User: The target is a DUF1830 domain-containing protein from Cyanobacteriota.

Target sequence: MTQTLDSLSSADSNRVLCSYVNLTNRIQVARISNVPSWYFERVVFPREHLMFEAPVEGTLEIYQHEPPSGIVLWDQFSCDRLQVHESSVVLETA

Starting nanobody, numbered sequentially along the chain: QLQLVESGGGLVQAGGSMRLSCAASRNLPLFRVGWHRQAPGKQRELVAKIWEGQPTSADSVKGRFTISRDNTKNTVYLQMNSLKVEDTAVYYCAAEDPDEGDTYWGQGTQVTVSS

Predicted complex (target, then binder):
Amino acid sequence: MTQTLDSLSSADSNRVLCSYVNLTNRIQVARISNVPSWYFERVVFPREHLMFEAPVEGTLEIYQHEPPSGIVLWDQFSCDRLQVHESSVVLETA
Amino acid sequence: QLQLVESGGGLVQAGGSMRLSCAASRNLPLFRVGWHRQAPGKQRELVAKIWEGQPTSADSVKGRFTISRDNTKNTVYLQMNSLKVEDTAVYYCAAEDPDEGDTYWGQGTQVTVSS
């Protein structure tokens, strides 16, 4: 579905920059749907790093295809546990 | 290859408690481990996971289920309290190798909560 900055309608949300990495060999779908009027969904390929902003109270759900079981809710994280710290963000300098 | 064997499932009345165990065939600290469950007709879902002593749990079981790990015995546990009929499912031990990306599943153990 459509994600826009306008979908972040809660004035009380503290937004944090989050980092997630798919450590598996499976294709994953990363999804946040527990925040009112706010929605996030991304495909995350094996070993891909995902950077995104989200409300700190968001819960990132990781869905993954696990044959023969089908789609599994594999993992989940509170977004505050995914928050980027200075040591986690490396900006290359020219 | 990692082998996972669950035990401890069975029949329990609502409001009761049950403890599941998952024995691993080799050095468990190298893996991210946890419990998933699948109720009839539903998608298999995370219940609880532990990595480096940091447990997390799904909202539906928060405050009722506790995951723990004994690395010297290569065993992970799921303590389930205040069981509800909605907790009826096959419970699977699962693991992820963060270095190689491989995932592993046990065969599952049935938990049935009667009213």

All structures and binding effects here are computed predictions, not measurements.

Is this binder improved by T103P?

Model: It appears not; predicted binding worsens. Thr103, in the binder's CDR3, rests against the target's Thr24 and Trp74 and hydrogen-bonds to its Glu66. Proline cannot donate that bond, which may be the cost in this design, though the variant has no reliable pose to confirm it. The starting design remains the current lead.

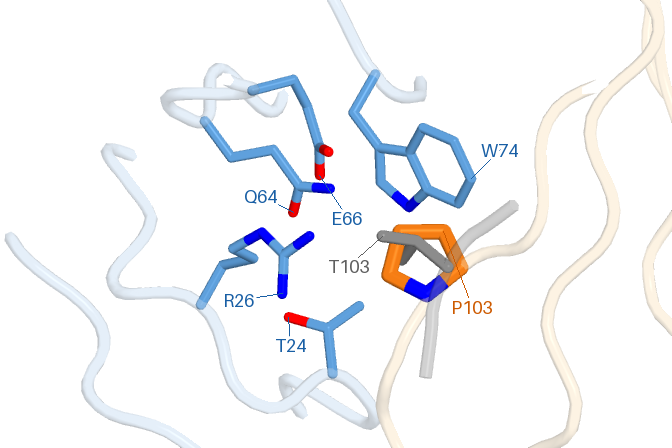
T103P, with the old side chain in gray, the new one in orange, and target residues including Thr24, Glu66 and Trp74 in blue. Only one of the repeated predictions is pictured each time, with dashes for its possible hydrogen bonds; some don't hold up in repeat predictions, and the text doesn't count them.

User: State how R32Y alters the interaction with the target.

Model: The predicted interaction is greatly diminished. Arg32 in CDR1 lies against the target's Leu23, and with tyrosine the binder cannot be placed with confidence. A rigid ring may be a poor replacement for a flexible, positive side chain near the target's Asp75.

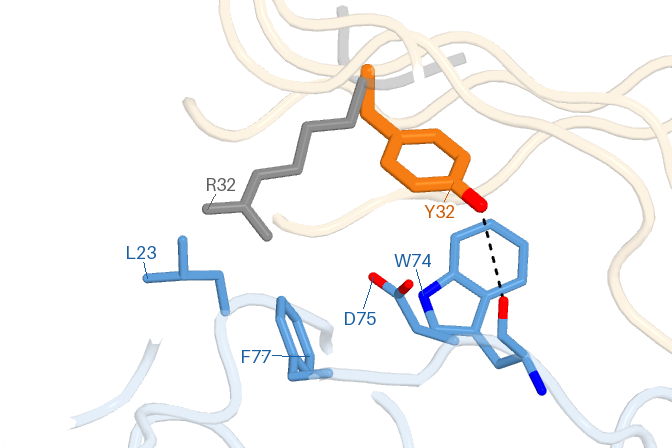
R32Y with target residues Leu23, Trp74, Asp75 and Phe77.

User: Is binding preserved in the W51Q variant?

Model: No, it is predicted to fall sharply. Trp51 in CDR2 has no consistent contact with the target, yet glutamine leaves the pose uncertain. The contacts don't explain this; perhaps the large ring supports the binder's own loops.

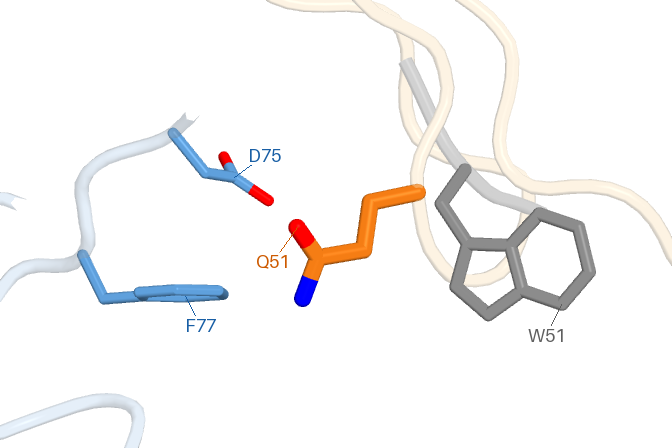
W51Q with target residues Asp75 and Phe77.

User: Up, down, or flat: how does P55S affect binding?

Model: Up, by prediction. Pro55 in CDR2 makes no lasting target contact, and serine only grazes the target's Arg81. Elsewhere, the binder's Thr103 gains packing against the target's Glu66. With so little direct contact, the benefit may come from freeing the loop of proline's constraint. This variant becomes the current lead.

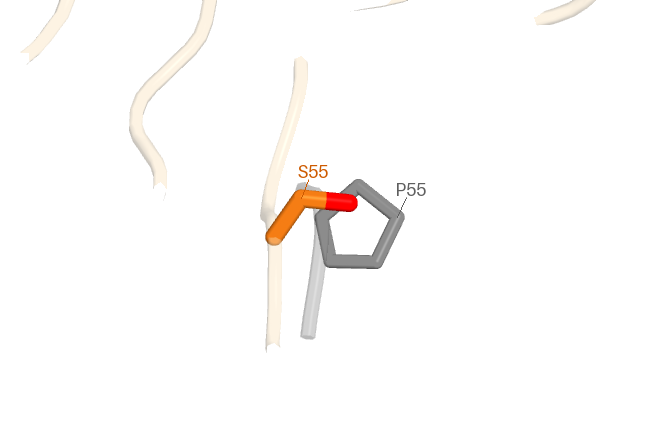
P55S, with no target residue near enough to be drawn.

User: What's the likely effect of adding T56K?

Model: Likely a large loss in predicted binding. Thr56 in CDR2 brushes the target's Gln76 and Arg81, while the lysine variant has no dependable pose. A long, positive side chain could crowd this spot or repel that arginine.

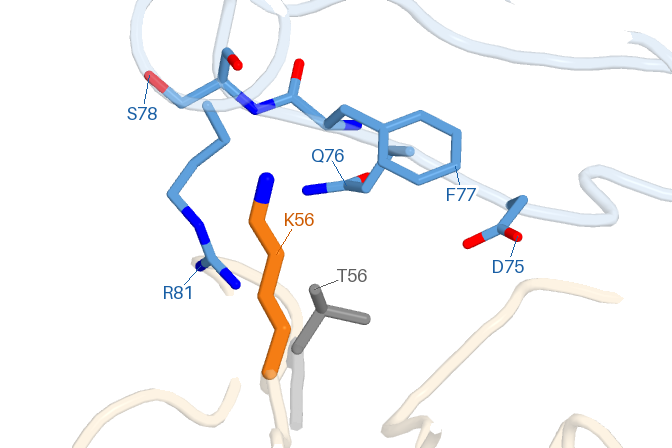
T56K laid onto the earlier design's pose, with target residues including Gln76 and Arg81.

User: Is the current lead improved by A58Q?

Model: It appears not; predicted binding hardly changes. Alanine and glutamine at this CDR2 position both just skim the target's Gln76, suggesting that the longer side chain finds nothing more to hold. Ala58 stays.

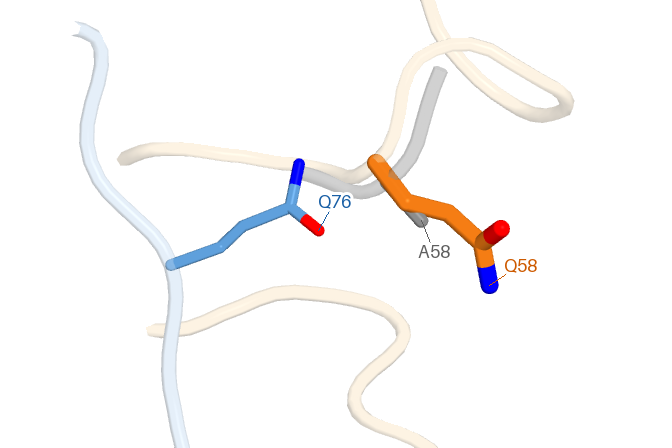
A58Q with target residue Gln76.

User: How does D102E alter the interaction?

Model: The modelled interaction is diminished. Asp102 in CDR3 hydrogen-bonds to the target's Asn25. Glutamate keeps that bond and adds a salt bridge to the target's Arg26. The binder's Asp99 also gains a backbone hydrogen bond to target Arg47, and its Glu96 no longer sits near the like charge of target Asp75.

However, packing is lost between binder Leu46 and target Gln76, and between binder Thr103 and target Glu66. The extra length may shift the fit enough to outweigh the gains, so Asp102 stays.

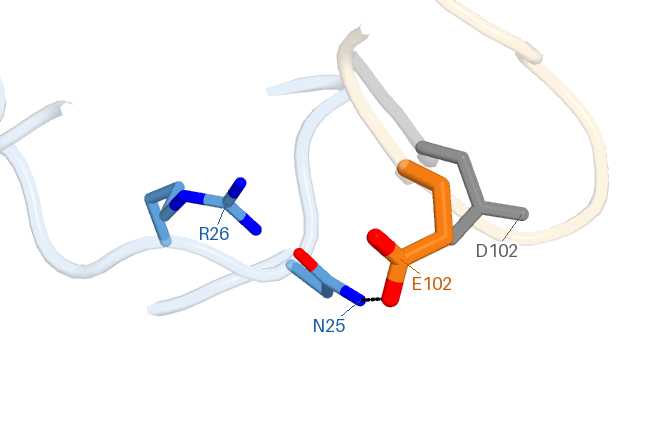
D102E with target residues Asn25 and Arg26.

User: Is binding preserved with E96V?

Model: Preserved and improved, according to the prediction. Glu96 in CDR3 lies against the target's Thr24 and Trp74 and hydrogen-bonds to that tryptophan, but brings a negative charge close to the target's Asp75. Valine keeps both packing contacts and reaches the target's Leu23, which the binder's Trp51 now meets too.

Removing the repulsion and adding nonpolar contact probably outweigh the losses: the hydrogen bond to Trp74 goes, and binder Thr103 neither bonds to nor packs against target Glu66 any longer. The current lead is now P55S+E96V.

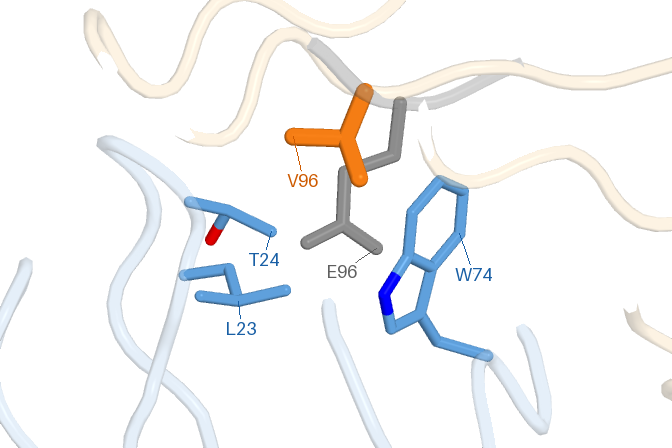
E96V with target residues Leu23, Thr24 and Trp74.

User: Up, down, or flat: what does R32L do to binding?

Model: Down, as modelled. In the current lead, Arg32 hydrogen-bonds to the backbone of the target's Trp74 and forms a salt bridge with its Asp75. Leucine can do neither. The binder adopts a different pose, with Leu32 against the target's Ile27, Val43 and Phe45, and this hydrophobic contact apparently does not make up for the original arrangement.

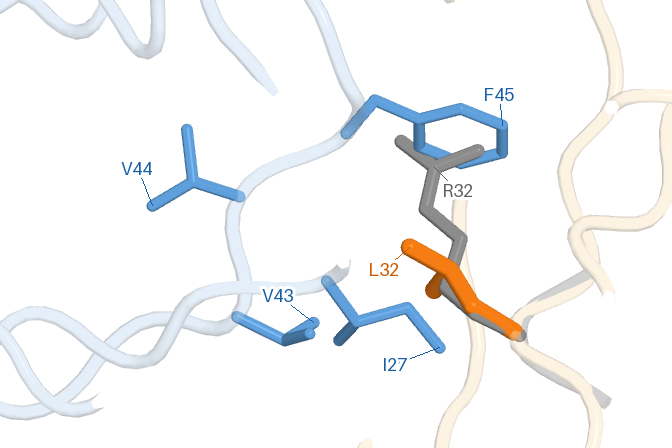
R32L, with the old binder laid onto the new pose, beside target residues Ile27, Val43, Val44 and Phe45.

User: What's the likely effect of G101E?

Model: A large loss in binding is expected. Gly101 in CDR3 shares a main-chain hydrogen bond with the target's Asn25, and with glutamate no convincing pose emerges. The loop may need glycine's small size or backbone freedom to make this close approach.

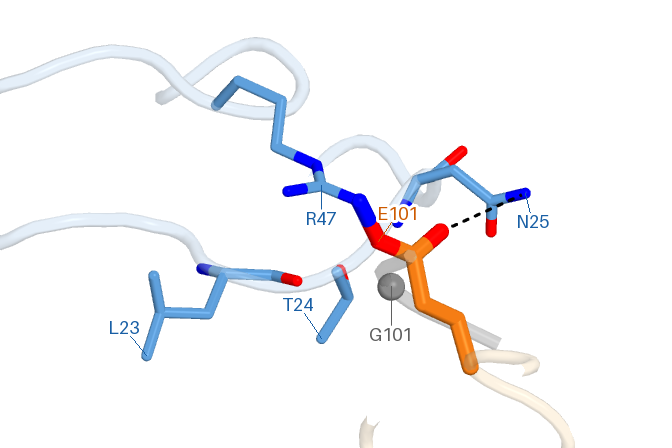
G101E with target residues Leu23, Thr24, Asn25 and Arg47.

User: Is the binder improved by G101S?

Model: It appears not; predicted binding is much worse. The pose is again uncertain, so the backbone bond to the target's Asn25 cannot be confirmed. Since serine is small and neutral, the trouble seems to go beyond glutamate's charge or length.

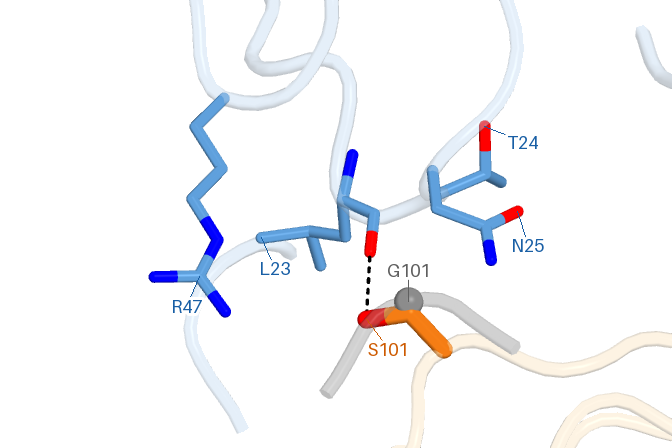
G101S with target residues Leu23, Thr24, Asn25 and Arg47.

User: State how K49Y alters the interaction.

Model: The computed interaction is much weaker. Lys49 in CDR2 lies along the target's Asp75, pairs with its charge and hydrogen-bonds to the backbone of target Gln76. The tyrosine variant has no trustworthy placement, plausibly because a bulky, neutral ring cannot replace that salt bridge.

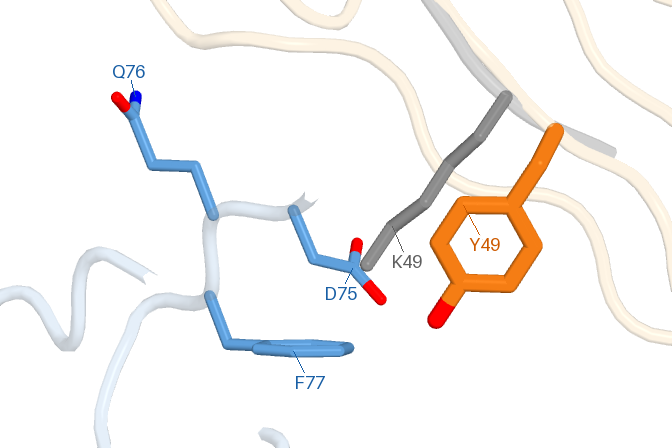
K49Y with target residues Asp75, Gln76 and Phe77.

User: Is binding preserved in the G101D variant?

Model: No, it is predicted to drop steeply. Where glycine bonds to the backbone of the target's Asn25, aspartate leaves the complex poorly defined. Together with glutamate and serine, this suggests that simply having a side chain disturbs the loop here.

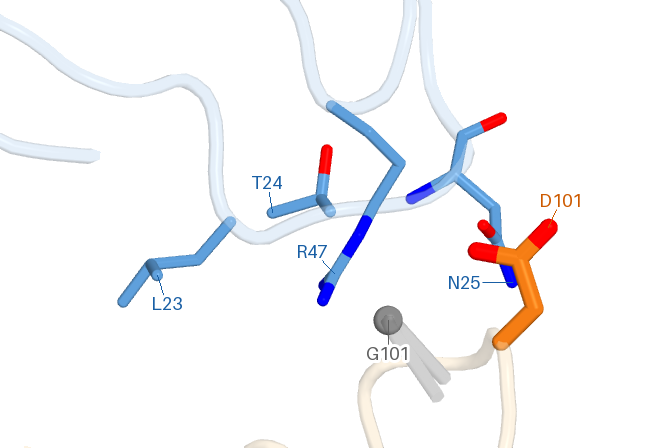
G101D laid onto the earlier design's pose, with target residues including Thr24 and Asn25.

User: Up, down, or flat: how does D99Y affect binding?

Model: Flat, in the prediction. Asp99 in CDR3 has only marginal contact with the target's Arg47 in the current lead. The tyrosine variant makes a backbone hydrogen bond to that arginine, but the ring gains no packing, which may be why so different a side chain matters so little. Asp99 is kept.

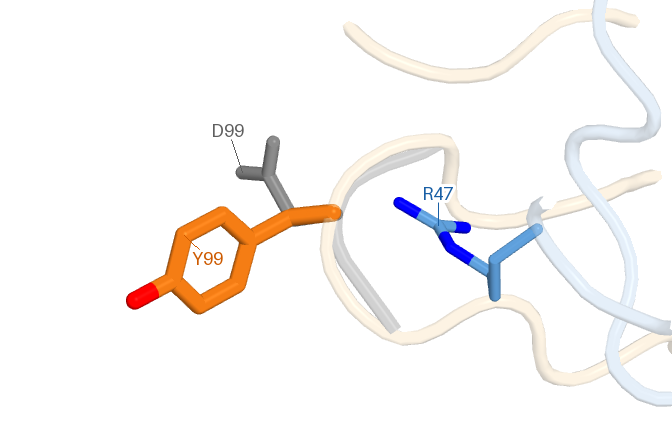
D99Y with target residue Arg47.

User: What's the likely effect of R32I?

Model: Likely a large loss in computed binding. Isoleucine can supply neither arginine's hydrogen bond to the target's Trp74 backbone nor its salt bridge to Asp75, and the binder finds no clear pose. Tyrosine, leucine and isoleucine all fall short, pointing to a need for arginine's reach and charged tip.

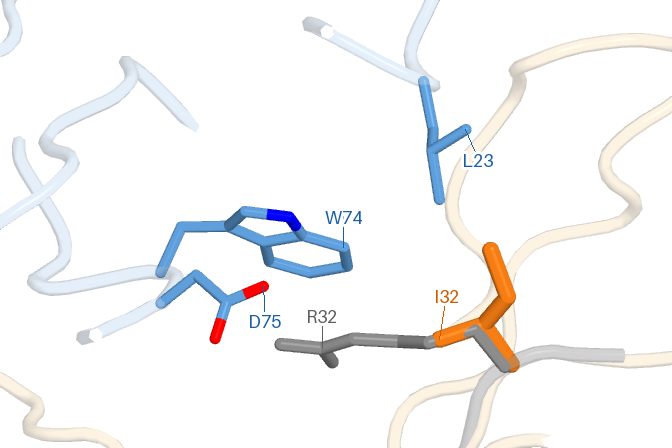
R32I laid onto the earlier design's pose, with target residues Leu23, Trp74 and Asp75.

User: Is the current lead, P55S+E96V, improved by T103P?

Model: It appears so; predicted binding rises. Here Thr103 rests against the target's Thr24 and Trp74 and hydrogen-bonds to its Arg26. Proline instead nestles against the target's Arg26, Glu66 and Trp74. The binder's Asp102 gains a salt bridge to that arginine, while its Val96 loses packing with target Thr24.

The same substitution is unfavorable in the starting design, where Thr103 hydrogen-bonds to target Glu66. That bond is already gone after E96V, so proline may have less to give up, though a role for P55S cannot be excluded. T103P joins the current lead.

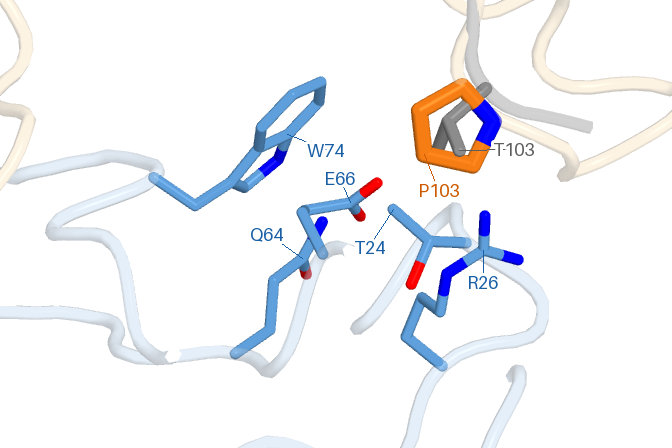
T103P with target residues including Arg26, Glu66 and Trp74.

User: Which design is best overall, and what does this target want from a binder?

Model: The best is P55S+E96V+T103P, predicted to bind far better than the starting design and with a confidently modelled interface.

Its sequence: QLQLVESGGGLVQAGGSMRLSCAASRNLPLFRVGWHRQAPGKQRELVAKIWEGQSTSADSVKGRFTISRDNTKNTVYLQMNSLKVEDTAVYYCAAVDPDEGDPYWGQGTQVTVSS

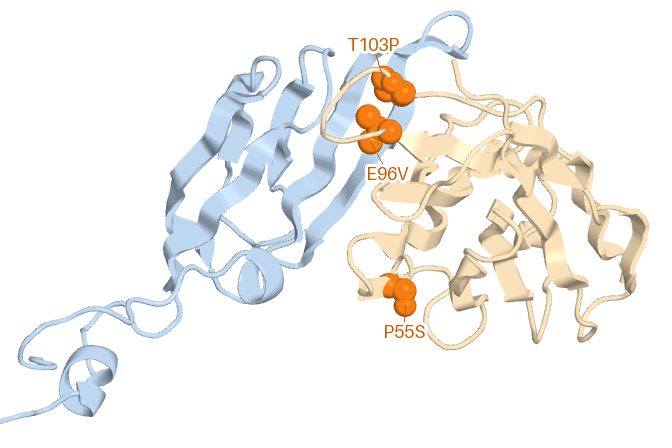
The whole final complex, with the target in pale blue, the binder in pale orange and the side chains that differ from the start as orange spheres.

The predictions favor a largely nonpolar cradle for the target's Trp74, including the binder's Ala94, Val96, Pro103 and Trp105. Valine suits position 96 better than glutamate, while proline at 103 helps with P55S+E96V present and hurts on its own. Beside this cradle, they favor long, positive side chains, Arg32 and Lys49, facing the target's Asp75 and the neighboring backbone.

In CDR3, they favor glycine at 101 for backbone pairing with the target's Asn25, and the short acid Asp102 for its Asn25 and Arg26. In CDR2, they favor serine at 55 and tryptophan at 51, against the target's Leu23. The framework also contributes: His36, Gln43, Arg44 and Leu46 hydrogen-bond to the target's backbone along the strand from Ile71 to Trp74, although no variant tests them.

The predictions argue against uncharged, hydrophobic replacements at binder positions 32 and 49, a side chain at 101, glutamine at 51, lysine at 56 and glutamate at 102. Positions 58 and 99 appear tolerant of the substitutions tried, with no expected gain.